# A minibinder and its interface with a Hint domain protein

The target is a Hint domain-containing protein from Pseudomonadota, and the sequence used here may be a single domain of it.

Target sequence: MMIESLLSVETGLAAVEATAEAGLTVGTTVLTLEGDLPVQFLAPGDHVVTRSGAKILKSIKVSVMRDAGMIRVNASALGHDRPEADCFLAPGQKIMLRDWRARALYGQDVAMIEAQRLCDGDYIRFETVSEIRLFTLAFDGDEIIYANGMELHCAGAPVTA

The binder is an 85-residue minibinder that starts as: MGFFSSMSLEELQELRENYTAEEMLELIIEQGATTLEEALELLEEFYDASSGIFDEDENPSDEEAADAHKLDSKLFKLIKKYFSQ

In silico complex, binder last:
């Protein structure tokens, strides 16, 4: 169970606040030094391309969820080929926005927002999926990866000090 | 239909429990894969078909999910090595 970051842009959630996992679904392609690779086939030690350079994947957690609330995102809902095809994102998955939404809604050229906050009921919408696998990638620090043409946040591994 | 899609869950479970990634690569080649694309299609079929082994009545443990992922990722890398060289 992942505790949601309290640095969320939207602080006034009306409903019961749920802890939503961040993660990528089966078939999501992740940009690596070896090209775009499906997430279900990544392994620790792979060199993933991030905004701060190529980083070594430290770990990958696989979660199997039933009757999972997910965010369905239609192809190009977030810009040309973002995503490249219809896909699911975990509700708590943070996305770097570079389209009109960042300026119009948040007053910024670039904004980091959870997928669930982007729902419009049409091109980006909540959907319950009977079973789904989530792959949560971890690096030594916070990183922004390129997945299905989107810029997605991966939290750094927790520090136990 | 497809080779792995036509298998029973019992047969698929036997593959996941008893075959190494190297043995799975041999099986994929035996099924006629001659290009990277063809082999990856079989790998995806195996992945999709075997996803039913973790029945909806039981969640796999973190260890079981991690073990299944290790086979899948190792097999993927062996396929890439074999068909790219």
């Amino acid at each position: 169970m992942m505790i949601e970051s309290l640095l969320s842009v939207e602080t006034g959630l009306a409903a019961v606040e749920a802890t939503a996992e961040a993660g990528l679904t089966v078939g999501t392609t992740v940009l690596t030094l070896e090209g775009d690779l499906p997430v279900q086939f990544l392994a620790p030690g792979d060199h993933v391309v991030t905004r701060s350079g190529a980083k070594i994947l430290k770990s990958i957690k696989v979660s199997v969820m039933r009757d999972a609330g997910m965010i369905r995102v239609n192809a190009s809902a977030l810009g040309h080929d973002r995503p490249e095809a219809d896909c699911f994102l975990a509700p708590g998955q943070k996305i770097m926005l570079r389209d009109w939404r960042a300026r119009a809604l948040y007053g910024q050229d670039v904004a980091m927002i959870e997928a669930q906050r982007l729902c419009d009921g049409d091109y980006i919408r909540f959907e319950t999926v009977s079973e789904i696998r989530l792959f949560t990638l971890a690096f030594d620090g916070d990183e922004i990866i390129y997945a299905n043409g989107m810029e997605l946040h991966c939290a750094g591994a927790p520090v136990t000090a | 239909m497809g080779f792995f899609s036509s298998m029973s869950l019992e047969e698929l479970q036997e593959l996941r429990e008893n075959y190494t990634a190297e043995e799975m690569l041999e099986l994929i080649i035996e099924q006629g894969a001659t290009t990277l694309e063809e082999a990856l299609e079989l790998l995806e079929e195996f992945y999709d078909a075997s996803s039913g082994i973790f029945d909806e009545d039981e969640n796999p443990s973190d260890e079981e999910a991690a073990d299944a992922h290790k086979l899948d990722s190792k097999l993927f890398k062996l396929i890439k090595k074999y068909f790219s060289q």

The site on the target spans strands and loops. One side holds a loop carrying Q40, F41, L42 and A43, with L37, P38 and the acidic E34 and D46 nearby. The other holds a strand running from I60 through V62 and V64 to R66, alongside E131, I132, R133 and F135. The binder faces this surface with helix 3, helix 4 and the loop between them.

All structures and binding effects here are computed, and only experiments could confirm them. Each variant is built on the current lead, the best design so far, and compared with it.

## Around target F41

Once F76I is in the sequence, affinity is predicted to be lower. In the starting design, F76 on binder helix 4 rests against target L37, P38 and F41. With isoleucine there, the binder cannot be placed reliably. A smaller, branched side chain probably covers this hydrophobic patch less well than a flat ring.

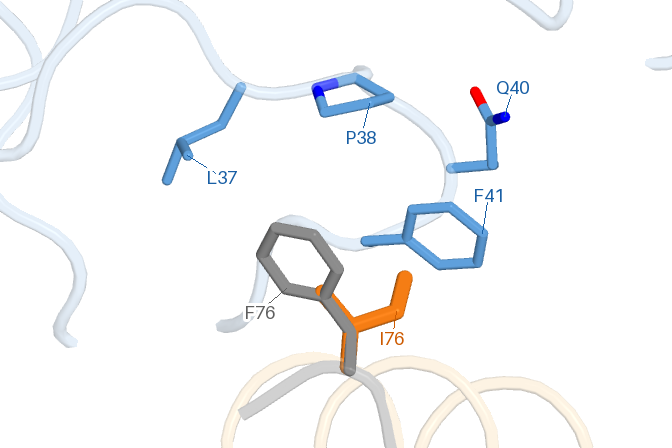
F76I beside target L37, P38, Q40 and F41, with the variant laid onto the earlier pose, the old side chain gray, the new one orange and target residues blue. Here and below, any dashes link polar atoms that lie close in one sampled model; the text follows the consensus of the predictions, so the two can differ.

In the L43V variant, the binder's modelled hold on the target is weaker. L43, on binder helix 3, also touches target F41, and the valine version has no dependable binding geometry. Valine is shorter and less suited to a helix, so either reach or local stability may suffer. The starting design remains the current lead.

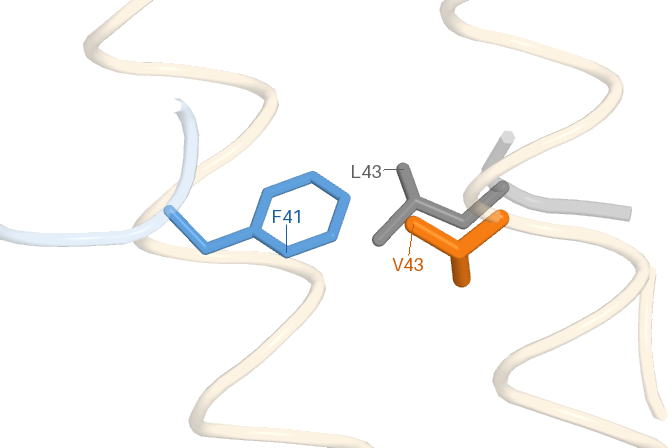
L43V shown with target F41.

## The binder loop and its flanking helices

Predicted affinity for D57K: an improvement over the current lead. D57, in the binder loop, makes no lasting contact with the target, whereas K57 forms a backbone hydrogen bond to target R66. Since the bond uses the main chain, lysine may help indirectly, by favoring a loop shape that presents the backbone to the arginine. D57K is carried forward.

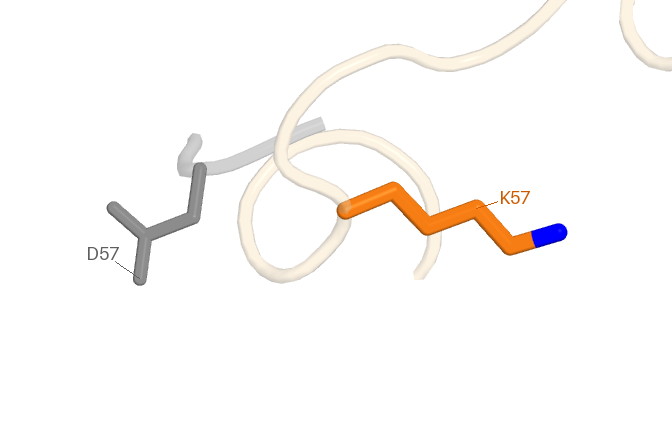
D57K with the old binder laid onto the new pose and no target residue near enough to draw.

Consider E58R. Relative to the current lead, computed affinity is lowered. Binder E58, next along the loop, only grazes target R66, and the variant has no well-defined placement. Turning a negative charge positive near that arginine could cause repulsion, so what suits one loop position need not suit its neighbor. E58 stays.

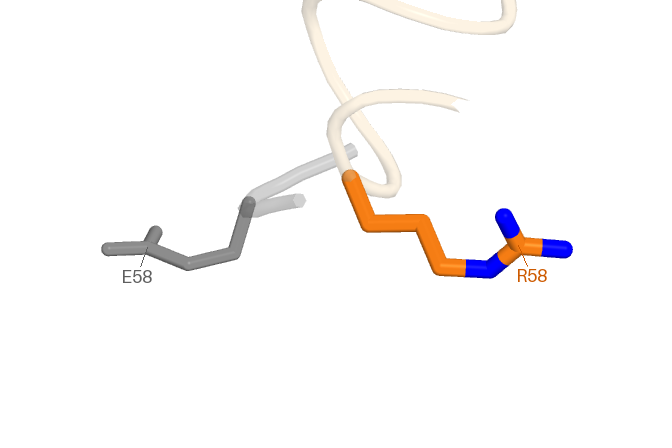
E58R laid onto the earlier pose, with no target residue within drawing range.

In the models, Y47I/F54L/D72N appears to compromise binding severely. In the current lead, binder Y47 lies against target V26, Q40 and R133 and hydrogen bonds to R133. Binder F54, also on helix 3, touches R133 and bonds through its backbone to target R66, while D72 on helix 4 meets target F41. The variant gives no trustworthy complex. Losing two aromatic rings is a plausible cost, but the effects of the three changes cannot be separated, and none is kept.

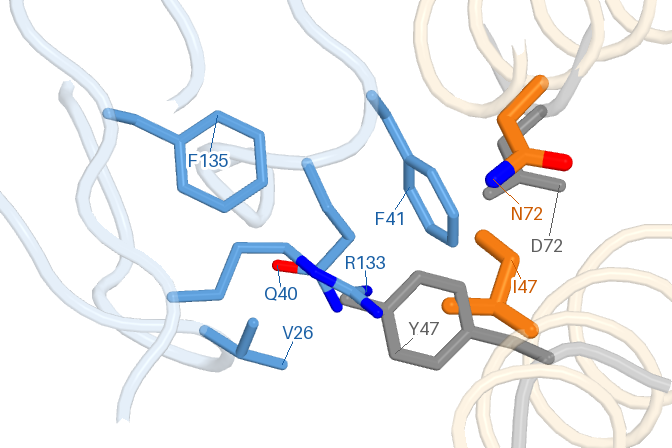
Y47I and D72N among target V26, Q40, F41, R133 and F135.

Once K57Y is in the sequence, affinity is expected to fall. Binder position 57 loses its backbone hydrogen bond to target R66, and the tyrosine finds no consistent partner. Binder N59 picks up a hydrogen bond to R66, apparently without making up the difference. This fits the idea that position 57 acts through loop shape. K57 is retained.

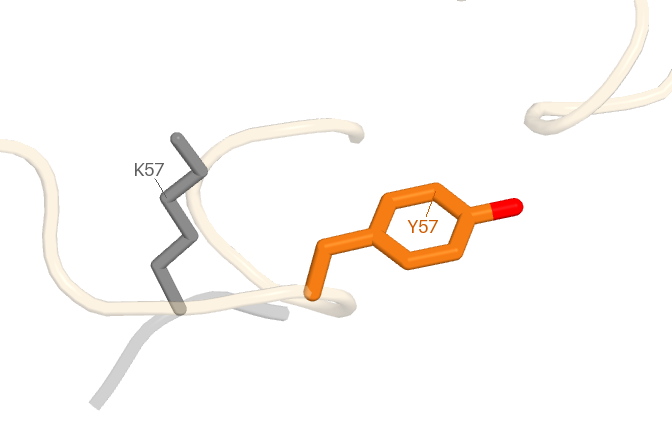
K57Y, with no target residue close enough to appear.

In the F54P/A65K/K77L variant, the binder's predicted hold is far weaker. The original binder residues each have a role: F54 engages target R66 and R133, A65 touches target V62, and K77 forms a salt bridge with target D46. No reliable arrangement emerges for the variant. Proline may distort helix 3, lysine puts a charge by a hydrophobic surface, and leucine cannot form the salt bridge. Any of these could contribute, and the set is dropped.

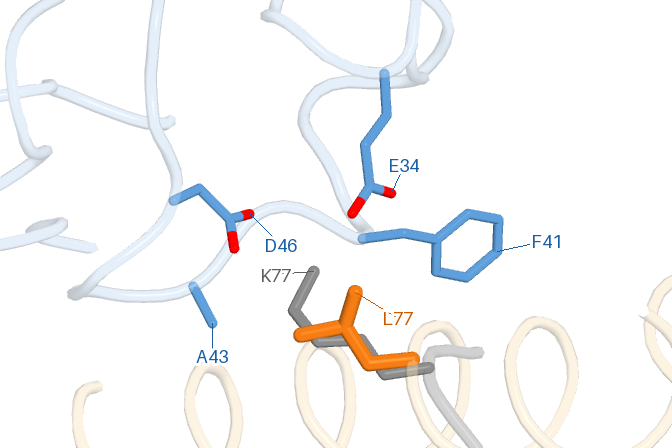
K77L with target E34, F41, A43 and D46, the variant superimposed on the earlier pose.

Predicted affinity for K57W: a large decline from the current lead. Where binder K57 supports a backbone bond to target R66, tryptophan leaves the placement of the whole binder uncertain. Both aromatic replacements fare worse than lysine, which suggests that this loop position accommodates a bulky ring poorly. Lysine stays.

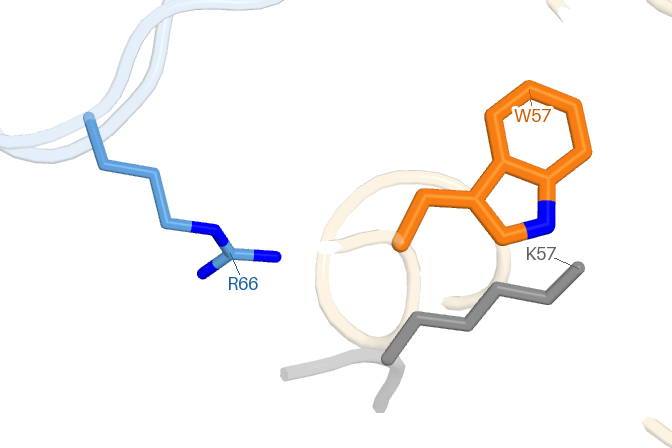
K57W near target R66, with the variant laid onto the earlier pose.

## The helix faces against the target's loop and strands

Consider S73T. Relative to the current lead, modelled affinity is lowered. S73 on binder helix 4 touches target F41, and threonine keeps that contact while also reaching target L42 and A43. The wider contact does not itself explain the loss. The added methyl may crowd the target loop or sit less comfortably in the helix, and serine is kept.

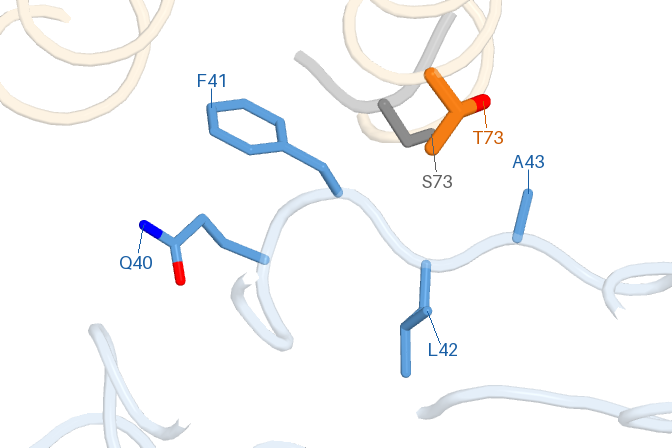
S73T beside target Q40, F41, L42 and A43.

By prediction, L43P appears to compromise binding. Binder L43 leans on target F41, but with proline the complex is too uncertain to read. Proline lacks the backbone NH that a helix needs and has little reach. Together with L43V, this suggests that the position favors a longer hydrophobic side chain that supports a helix. L43 remains.

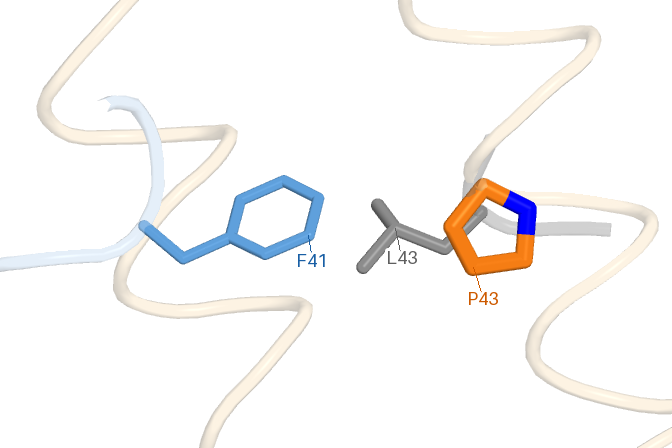
L43P shown with target F41.

Once A65L is in the sequence, affinity is predicted to be much higher. Alanine at this helix 4 position reaches only target V62, while leucine extends along the strand over V62, S63 and V64. Binder F54 loses its contact with target R133, evidently an affordable loss. Leucine probably fills space that alanine leaves open and buries more of the target's valines. A65L joins D57K in the current lead.

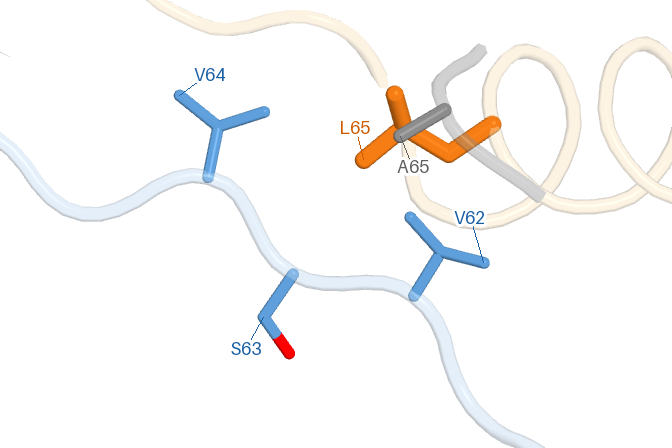
A65L against target V62, S63 and V64.

In the K77L variant, the binder's computed hold on the target is weaker. Now tested alone, this helix 4 change removes the salt bridge to target D46, and leucine makes no stable contact in its place. The likely reading is that leucine pays off where it has a nonpolar surface to cover, whereas this position faces an acid. K77 is kept.

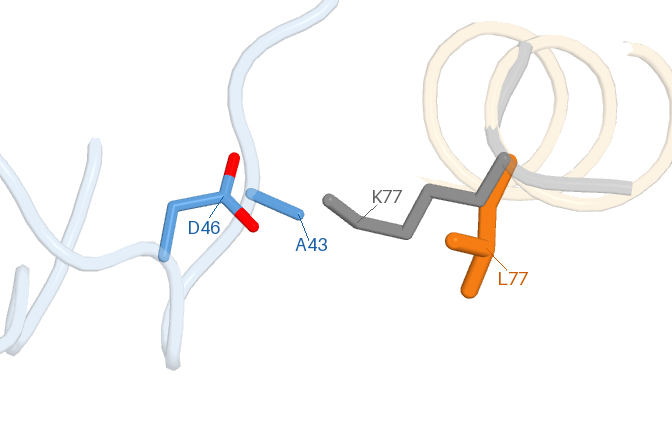
K77L near target A43 and D46.

Predicted affinity for F76N: a steep decline from the current lead. Binder F76 covers target L37 and F41. With asparagine the binder docks differently, and N76 touches the target's own S76 and G79, hydrogen bonding to the backbone of that serine. A small polar residue probably cannot anchor the binder on the original hydrophobic patch. The change is discarded.

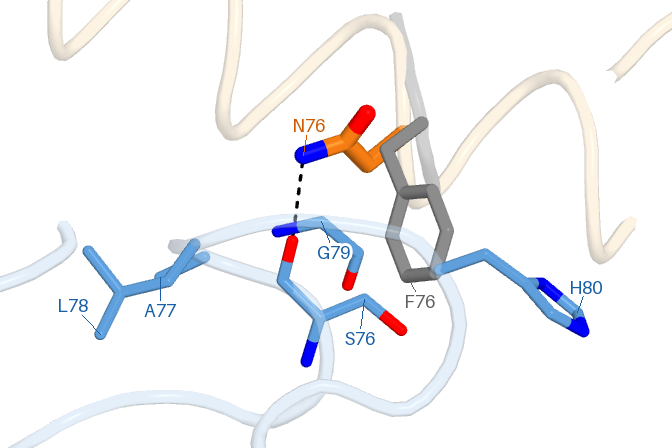
F76N with target S76, A77, L78, G79 and H80, the old binder laid onto the new pose.

## The two sides of the site, at target R66 and F41

Consider P60E. Relative to the current lead, expected affinity is sharply lowered. P60 in the binder loop makes only light contact with target V64 and R66. Glutamate forms a salt bridge with R66, and binder F54 regains its contact with target R133, but the new acid also sits close to target E131. Repulsion there, or the loss of proline's rigidity, may outweigh the salt bridge. P60 stays.

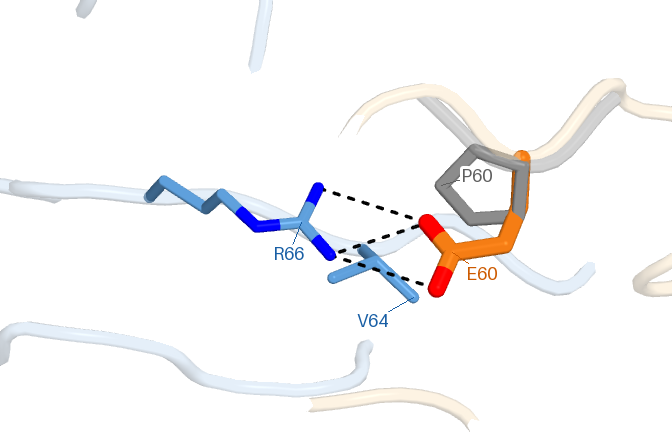
P60E beside target V64 and R66.

In the models, F76V appears to compromise binding badly. It removes the binder ring that spans target L37 and F41, and no convincing docked structure results. Valine and isoleucine are both hydrophobic and both fall short, so the size and shape of phenylalanine seem to matter as well. The current lead is unchanged.

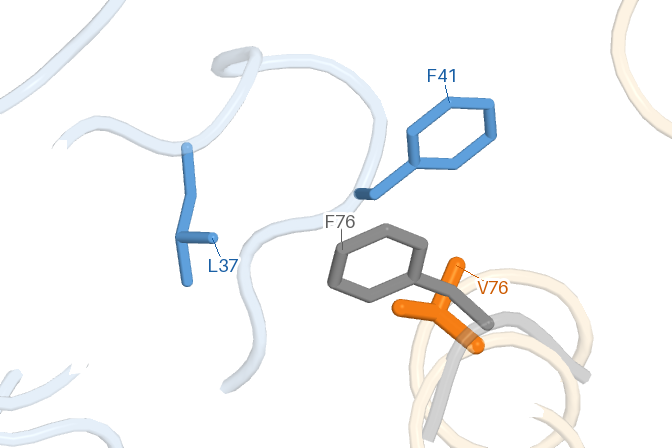
F76V with target L37 and F41, the variant superimposed on the earlier pose.

Once D55F/S73V/F76Y is in the sequence, affinity is predicted to be far lower. D55 on binder helix 3 sits against the like-charged target E131, whereas F55 contacts target V64, E131 and I132 and makes a backbone hydrogen bond to R66. Binder V73 touches target A43 as well as F41, and Y76 still covers L37 and F41. Elsewhere, binder Y47 and F54 gain contact with target R133, and binder K80 loses its salt bridge to target E34.

These contacts do not readily explain so large a drop. Valine may crowd position 73, as suspected for threonine, or the tyrosine hydroxyl may be costly to bury. The set is not carried forward.

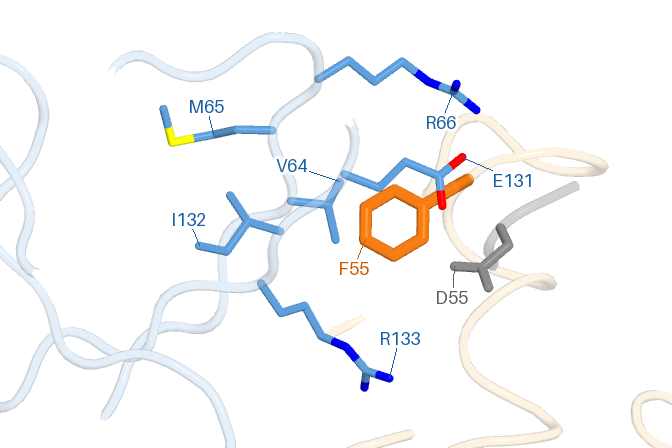
D55F among target V64, M65, R66, E131, I132 and R133.

In the Y19N/D55F/E56R variant, the binder's predicted hold on the target is stronger. F55 again replaces an acid beside target E131, lies against V64, E131 and I132, and bonds through its backbone to R66. Its helix 3 neighbor, position 56, goes from no persistent contact to brushing target R66, while binder loop position 19 has no regular target contact with either residue. Binder Y47 gains contact with target R133, and the salt bridge from binder K80 to target E34 is again lost.

The contacts make D55F the likeliest contributor, though no variant isolates it. Its presence here also suggests that the previous drop comes from S73V, F76Y or both. All three changes in Y19N/D55F/E56R are kept.

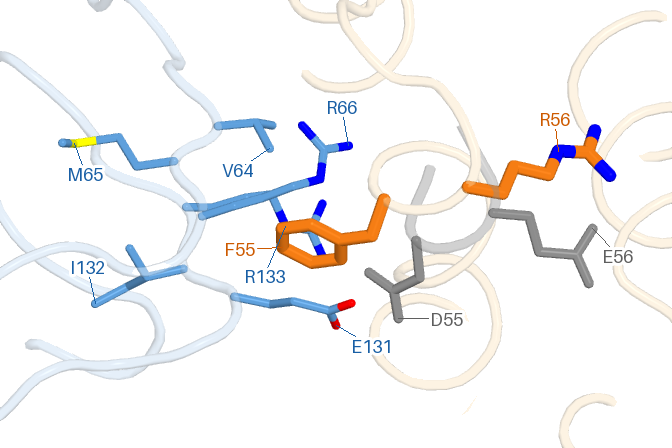
D55F and E56R with target V64, M65, R66, E131, I132 and R133.

Predicted affinity for L43R/F55R/F76E: a large decline from the current lead. Binder L43 and F76 both meet target F41, and binder F55 covers target V64 and I132. With all three charged, the binder has no credible placement. The cost of burying charges against nonpolar surfaces is a likely cause, although each change's share is unknown. The current lead stands.

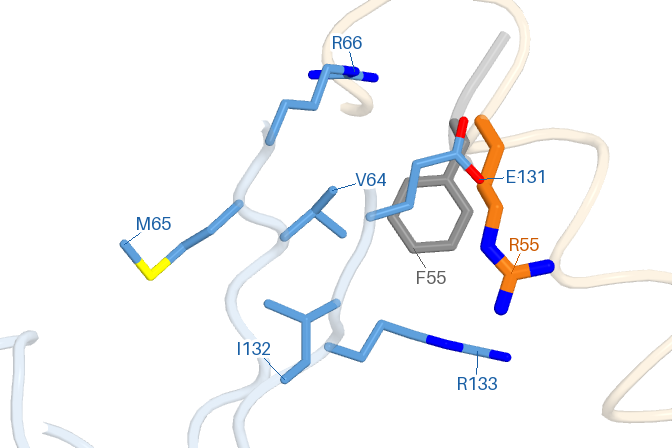
F55R with target V64, M65, R66, E131, I132 and R133, the variant laid onto the earlier pose.

## The whole interface

The best design carries Y19N/D55F/E56R/D57K/A65L. It is predicted to bind far better than the start, and its interface is modelled with confidence.

Final sequence: MGFFSSMSLEELQELRENNTAEEMLELIIEQGATTLEEALELLEEFYDASSGIFFRKENPSDEELADAHKLDSKLFKLIKKYFSQ

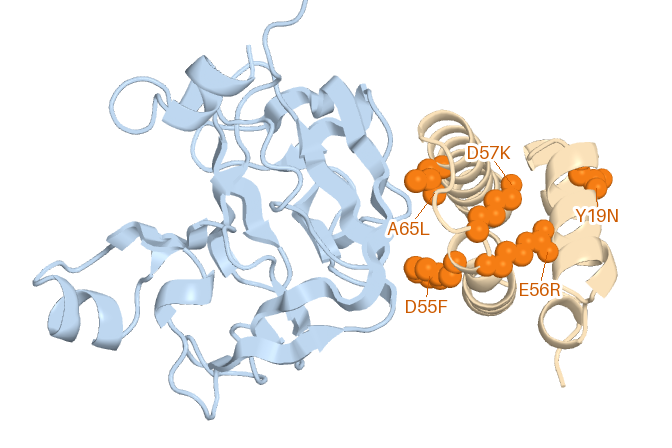
The final complex, with the target pale blue, the binder pale orange and side chains that differ from the start as orange spheres.

The predictions favor a binder that covers two hydrophobic areas. Around target F41 and L37, they prefer phenylalanine at binder position 76, leucine at 43 and a small serine at 73. Along target V62 and V64, they prefer leucine to alanine at 65, the largest predicted gain from a single change. Phenylalanine at 55 extends that cover to target I132, though its support comes only from a combined variant.

Polar contacts surround these areas. The models favor binder K77 opposite target D46, and a loop with K57, E58 and P60 that offers its backbone to target R66. Binder Y47 against target R133, D72 against F41, and H69 bonding to the backbone of Q40 and L42 also belong to the interface, but none is tested alone.

The predictions argue against smaller or polar replacements for binder F76, valine or proline at 43, branching at 73, aromatic rings at 57, arginine at 58, glutamate at 60, and charges on the hydrophobic face. Added contacts alone are not enough: the favored side chains appear to match the surface they meet while preserving the shape of the binder's helices and loop.